Biochemist: The target is a transcriptional regulator from unclassified Streptomyces, and the sequence here may be only one domain of it. Every structure and every binding comparison we discuss is a computer prediction, not a laboratory measurement.
Target sequence: MPEHRPGRALATDEPGRIPALVSSCRLRLARLLAEMIPGARTLYVTLRGPAGAWPNPHGTAHDAAGRRIPLSRLQARTAARWTLRAFPEADWDQDHTFELRTGLLLRTPAPQAIASGGR
Starting antibody Fv, heavy chain (HC) and light chain (LC): VH: QVQLQESGPGLVKPSETLSLTCAVSGYSISSIPDWGWIRQPPGKGLEWIGSIFLLEPTDYNPSLKSRVTISVDTSKNQFSLKLSSVTAADTAVYYCAGEQIFRGYFDNWGQGTLVTVSS VL: QSVLTQPPSVSAAPGQKVTISCSGSSSDLDPDSISWYQQLPGTAPKKLIYDSSKRASGIPDRFSGSKSGTSATLGITGLQTGDEADYYCGTWDDTTGYVFGGGTKLEIK
Residues are numbered straight along each chain. The first variant has four mutations: in HC, P to Q at position 33 in CDR-H1 and I to V at position 101 in CDR-H3; in LC, D to N at position 28 in CDR-L1 and W to H at position 92 in CDR-L3. How does it compare with the template, which for now is the starting design?

Structural biologist: Predicted affinity is essentially unchanged, so the template stays as it is. HC P33 sits against target L32, and Q33 loses that contact. HC I101 touches target T78 and W82, while the shorter V101 keeps only W82. On the light chain little changes: N28 still makes its backbone H-bond to target R73, and H92 still rests on target L74, as W92 does. The likely reason for the small effect is that most replacements keep part of the old contact, but four mutations together can also hide opposing effects.

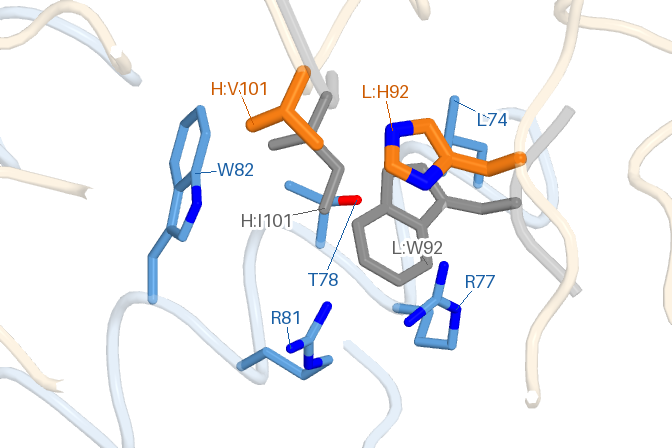
HC I to V at position 101 and LC W to H at position 92, with the old side chains in gray, the new ones in orange and target residues L74, R77, T78, R81 and W82 in blue. The close-ups each come from a single predicted structure, whose polar contacts are dashed; the description keeps to bonds found in a majority of the models.

Biochemist: Next is a single mutation in CDR-H3, HC F to L at position 102. Does the smaller side chain serve as well?

Structural biologist: No, computed binding goes down, and F102 stays. In the template, F102 nestles among target M36, I37, Q75, T78, A79 and W82, a largely greasy patch. The model cannot place L102 reliably, so its own contacts are unknown. Leucine is also hydrophobic, but it is smaller and not aromatic, so it probably fills that patch less well.

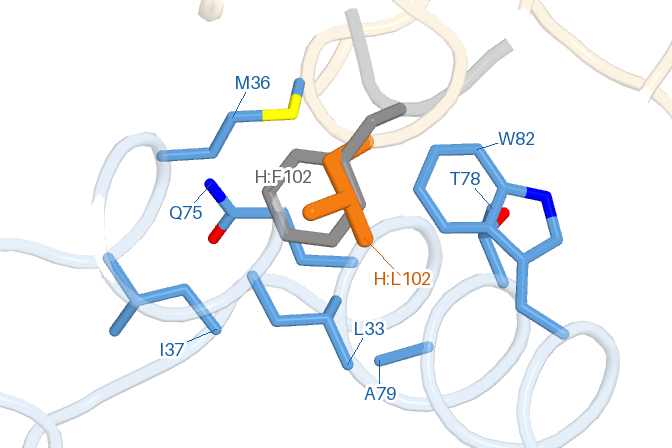
HC F to L at position 102, with target residues L33, M36, I37, Q75, T78, A79 and W82.

Biochemist: Now the light chain: S to F at position 33 in CDR-L1. What does a large aromatic do there?

Structural biologist: It is predicted to be harmful, and the template keeps S33. The serine lies against target L74. A phenylalanine might be expected to enjoy a leucine neighbor, yet the prediction gives no dependable position for F33. The simplest inference is size: the space that suits a serine may not admit a ring.

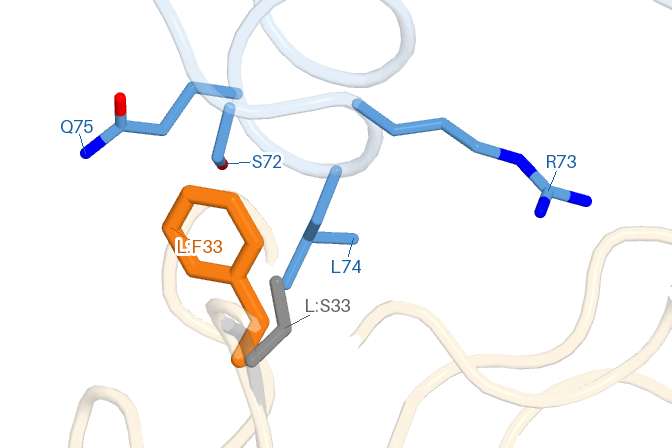
LC S to F at position 33, laid onto the earlier design's pose, with target residues S72, R73, L74 and Q75.

Biochemist: The following variant changes both chains: HC P to D at position 57 and D to N at position 59, both in CDR-H2, with LC D to W at position 30 and D to Y at position 32, both in CDR-L1. What is the result?

Structural biologist: A predicted loss, so none of the four is carried forward. In the template, HC P57 has no steady contact, but HC D59 forms a salt bridge with target R81. LC D30 uses its side chain to H-bond to the backbone of target R73 and L74, and LC D32 just grazes target S72. None of the new residues is placed with any certainty. Losing the negative charge that pairs with R81 may contribute, but the variant cannot say which mutation does the damage.

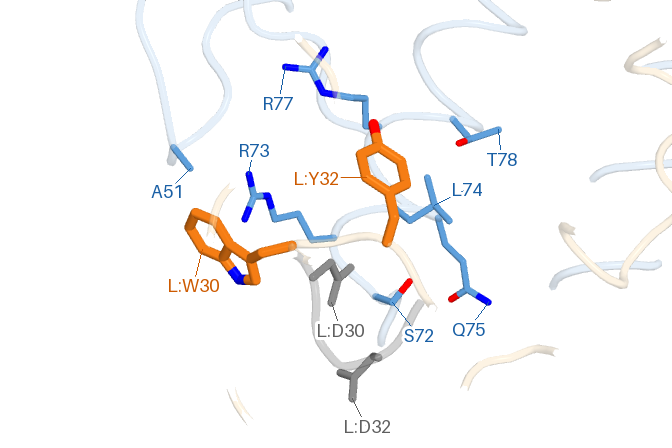
LC D to W at position 30 and D to Y at position 32, laid onto the earlier design's pose, with target residues A51, S72, R73, L74, Q75, R77 and T78.

Biochemist: Back to CDR-H1, with HC I to K at position 32 on its own. Does a positive charge help or hurt?

Structural biologist: Predicted affinity is higher, and K32 joins the template. Neither I32 nor K32 has a steady contact with the target; the changes are in its neighbors. HC S30 gains a backbone H-bond to target R28, HC F53 moves from target R81 and R85 to L29, and HC L54 leaves R85 for C25. These contacts don't really explain the gain, since some are won and others lost.

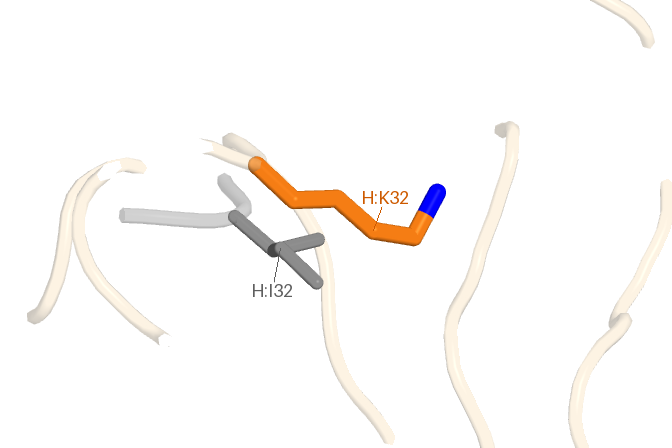
HC I to K at position 32, where no target residue is close enough to be drawn.

Biochemist: With K32 in place, the next variant has one mutation, LC D to N at position 32. It keeps the size and removes the charge. Does that matter?

Structural biologist: It seems to: computed binding goes down, and D32 remains. Yet D32 has no steady contact in this template, and N32 is not placed reliably, so the contacts offer no explanation.

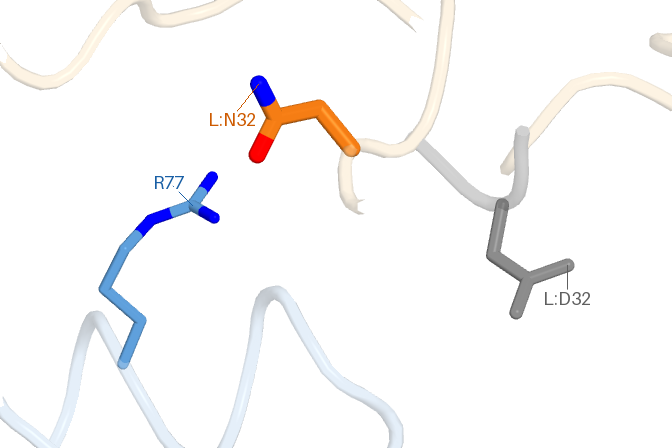
LC D to N at position 32, laid onto the earlier design's pose, with target residue R77.

Biochemist: Here is a broader set: in HC, L to F at position 54 in CDR-H2, I to T at position 101 and G to R at position 104, both in CDR-H3; in LC, D to L at position 30. How does the combination fare?

Structural biologist: Very poorly, with a large predicted loss, and the template is kept. Before the change, HC L54 touches target C25, R28 and L29, and HC I101 rests on target T78 and W82. HC G104 only skims L74, and LC D30 has slight contact with R73, L74 and R77. The new side chains have no trustworthy positions. An added arginine facing a surface already rich in arginine is one plausible problem, but no single mutation can be blamed.

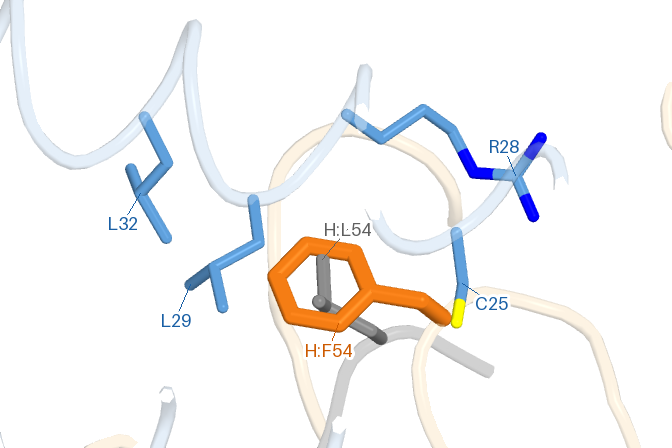
HC L to F at position 54, with target residues C25, R28, L29 and L32.

Biochemist: HC P to D at position 57 now comes alone, without the three companions it had earlier. What does the aspartate do?

Structural biologist: It is predicted to be helpful, and D57 is carried forward. P57 has no steady contact, whereas D57 forms a salt bridge with target R85. The gain comes despite two losses nearby, the backbone H-bond from HC S30 to target R28 and the contact of HC L54 with C25. Opposite charges meeting is the natural inference.

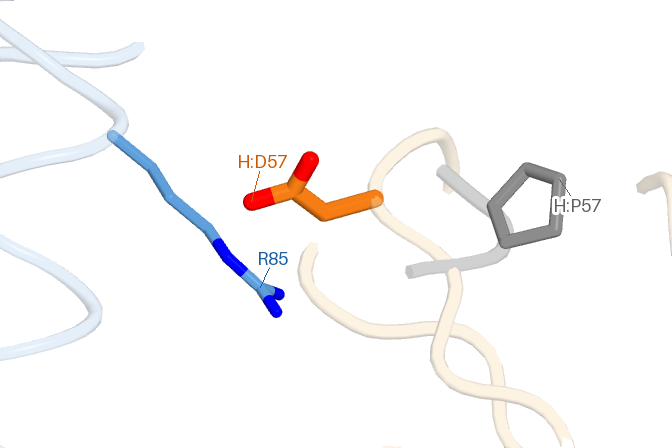
HC P to D at position 57, with the old binder laid onto the new pose and target residue R85.

Biochemist: The next variant changes three more CDR-H2 residues: HC E to L at position 56, T to E at position 58 and D to E at position 59. Is that good for the interface?

Structural biologist: Yes, a predicted gain, and all three enter the template. E56 rests on target C25, while L56 lies across R81 and W82. T58 hardly meets R85, and E58 has no steady contact. D59 forms salt bridges with target R81 and R85; E59 keeps the one to R81. The pose shifts, so HC Q100 reaches M36 and HC I101 regains T78, while HC P33 and F53 lose contacts with L32 and L29. A greasy leucine beside a tryptophan, with an acid kept at 59, is a reasonable explanation, though the three effects are not separated.

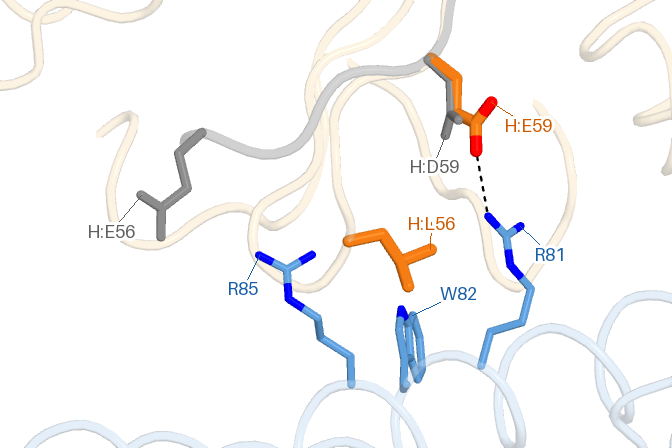
HC E to L at position 56 and D to E at position 59, with the old binder laid onto the new pose and target residues R81, W82 and R85.

Biochemist: Now four mutations: HC D to Q at position 57 and Q to L at position 100 in CDR-H3, with LC D to I at position 30 and S to M at position 33. Can the interface absorb them?

Structural biologist: Apparently not; predicted affinity is far lower, and the template is unchanged. Q57 loses the salt bridge with target R85, although its side chain H-bonds to the backbone of R85 and it meets L10. L100 gives up Q100's contact with M36. LC I30 loses the side-chain H-bonds that D30 makes to the backbone of R73 and L74. LC M33 still touches L74 and adds R77, but S33's H-bond to S72 goes. The whole pose differs. Removing two acids from an arginine-rich site may be part of the cost, though the share of each mutation is unknown.

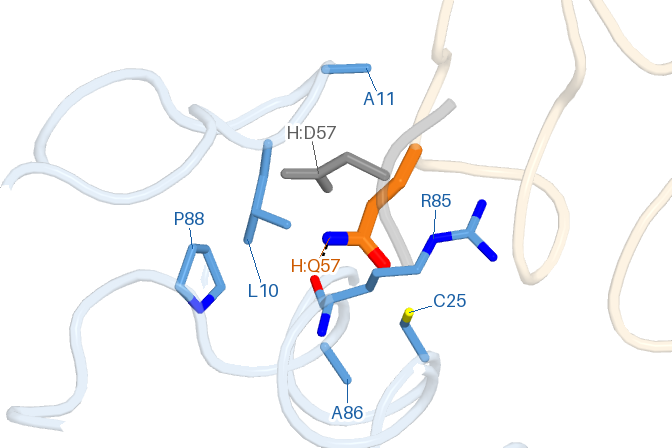
HC D to Q at position 57, with the old binder laid onto the new pose and target residues L10, A11, C25, R85, A86 and P88.

Biochemist: One residue this time: HC I to P at position 101. Is another nonpolar side chain acceptable?

Structural biologist: No, the predicted loss is large, and I101 stays. P101 still lies on target W82 and trades T78 for M36. The pose shifts: HC L56 leaves R81, HC Q100 leaves M36, and HC R103 no longer H-bonds to the backbone of M36. New contacts appear, including HC F102 on L33, without rescuing the prediction. Proline is rigid, so it may force the loop into a poorer shape even while touching the same tryptophan.

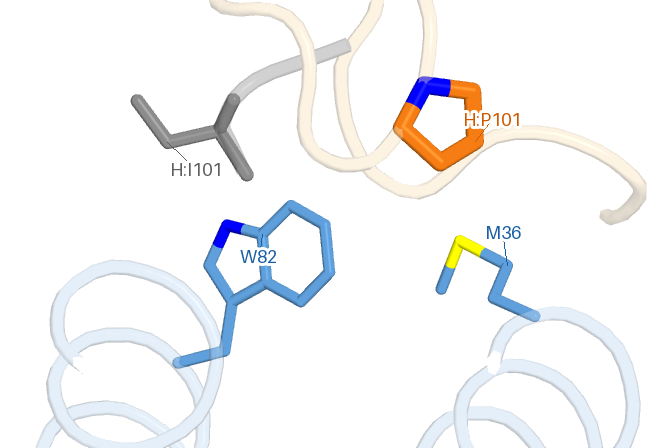
HC I to P at position 101, with the old binder laid onto the new pose and target residues M36 and W82.

Biochemist: Position 101 changes again, now with two partners: HC D to G at position 57, HC I to S at position 101, and LC D to Y at position 94 in CDR-L3. What happens?

Structural biologist: Computed binding goes down sharply, and the template holds. G57 has no side chain to replace D57's salt bridge with target R85. S101 keeps W82 but loses T78. LC D94 pairs its charge with target R77, while Y94 touches R77 and makes a backbone H-bond to it. Two lost salt bridges and a smaller, polar residue at 101 would fit the result, but the variant does not rank them.

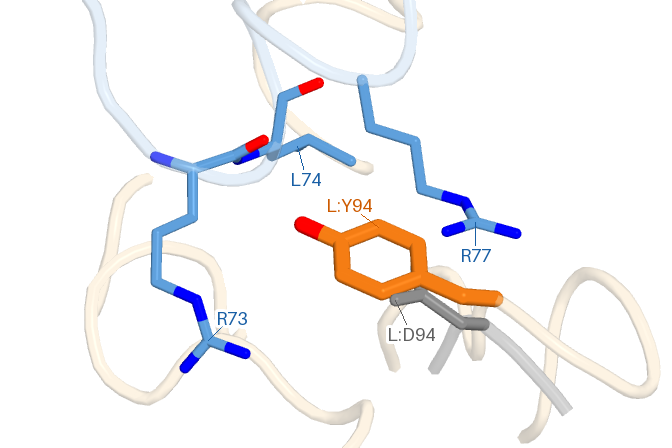
LC D to Y at position 94, with target residues R73, L74 and R77.

Biochemist: Consider HC L to S at position 55 in CDR-H2, alone. Is that leucine needed?

Structural biologist: In this template it appears so: the mutation is predicted to be harmful, and L55 is retained. L55 rests on target W82, and S55 has no steady contact. As the pose shifts, HC F53 gains L29, L32 and W82, but HC L56 loses R81 and W82, and HC Q100 loses M36. Swapping a greasy side chain for a small polar one beside a tryptophan may account for some of the loss.

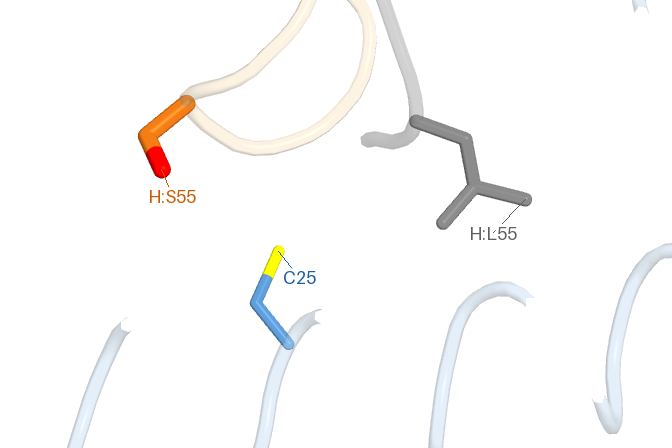
HC L to S at position 55, with the old binder laid onto the new pose and target residue C25.

Biochemist: The same HC L to S at position 55 now comes with three LC mutations: D to N at position 32, W to H at position 92, and T to R at position 96 in CDR-L3. Does the company change the answer?

Structural biologist: It does. Predicted affinity is higher, and all four mutations are carried forward. S55 again loses W82, and LC N32 loses D32's contact with S72. LC H92 keeps L74 and adds R77, while R96, like T96, has no steady contact. The pose shifts: HC P33 returns to L32 and HC F53 gains L29 and W82, but HC E59 loses its salt bridge with R81. The contacts don't clearly explain the gain. Since S55 alone does worse on the same template, the difference lies with the three LC mutations together, and none can be singled out.

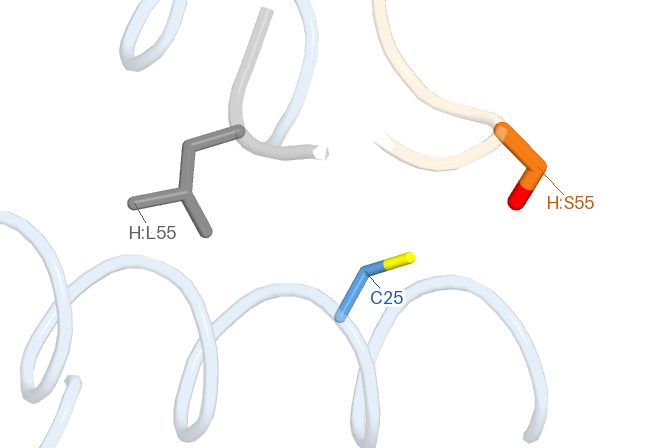
HC L to S at position 55, with the old binder laid onto the new pose and target residue C25.

Biochemist: On this new template, HC I to P at position 101 is tried again. Does the changed background make room for it?

Structural biologist: No, there is again a large predicted loss, and I101 stays. Both residues touch target W82, so that contact cannot be the explanation. HC P33 gains W82, but HC L56 swaps W82 for C25 and HC S30 loses its backbone H-bond to R28. Proline's rigidity remains the likeliest inference.

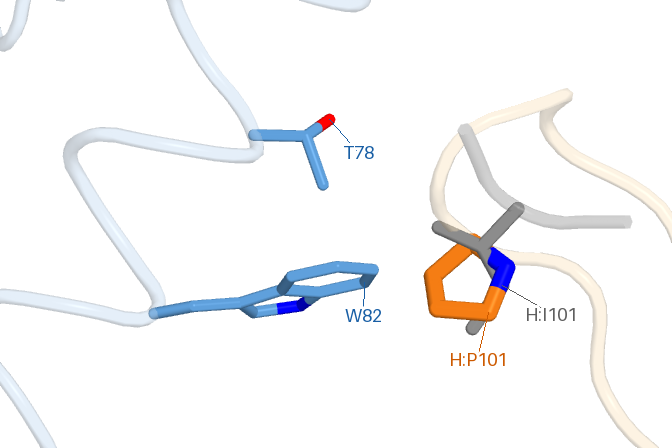
HC I to P at position 101, with target residues T78 and W82.

Biochemist: Which design is best overall, then, and what does it contain?

Structural biologist: It is the template that last comparison leaves standing, and its predicted affinity is far higher than the starting design's. It carries HC K32, S55, L56, D57, E58 and E59, and LC N32, H92 and R96.
Best design, HC and LC: VH: QVQLQESGPGLVKPSETLSLTCAVSGYSISSKPDWGWIRQPPGKGLEWIGSIFLSLDEEYNPSLKSRVTISVDTSKNQFSLKLSSVTAADTAVYYCAGEQIFRGYFDNWGQGTLVTVSS VL: QSVLTQPPSVSAAPGQKVTISCSGSSSDLDPNSISWYQQLPGTAPKKLIYDSSKRASGIPDRFSGSKSGTSATLGITGLQTGDEADYYCGTHDDTRGYVFGGGTKLEIK

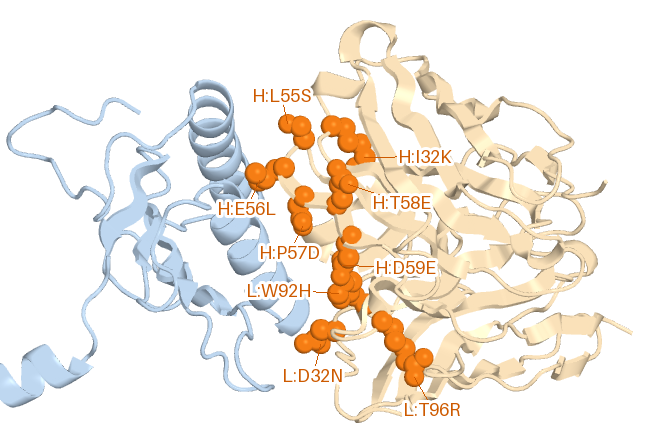
The whole final complex, with the target in pale blue, the binder in pale orange and the side chains that differ from the start as orange spheres.

Biochemist: What does this target want from a binder?

Structural biologist: The predictions favor a greasy core ringed by negative charge. At the core, HC F102 fills the patch formed by target M36, I37, Q75, T78, A79 and W82, and should stay a large aromatic; leucine is predicted to be worse. Beside it, HC 101 favors isoleucine. Valine is harmless in a mixed variant, proline is harmful both times it is tried alone, and threonine and serine appear only in mixed variants that do badly. HC P33, F53, L54 and L56 add nonpolar contacts around L29, L32 and W82.

Biochemist: And the charged rim?

Structural biologist: Target R77, R81 and R85 call for acids in CDR-H2. Aspartate at HC 57 has the clearest support, because it helps alone, and in the final model it pairs with R81 and R85. Glutamate at HC 59 pairs with R77 there, though it arrived with other mutations. On the light chain, keep D30, which H-bonds to the backbone of R73; every replacement sits in a losing combination, so the evidence is indirect. Keep LC 33 small, since phenylalanine alone is predicted to hurt. Histidine suits LC 92 at least as part of a set.

Biochemist: What calls for caution?

Structural biologist: Avoid proline at HC 101, bulk at LC 33, and the loss of acids that face arginines. Treat HC S55 and LC N32 as dependent on context, because each is predicted to be harmful alone yet belongs to the best design. HC K32 helps in the predictions without touching the target, so its benefit is a result to note, not yet a rule to apply elsewhere.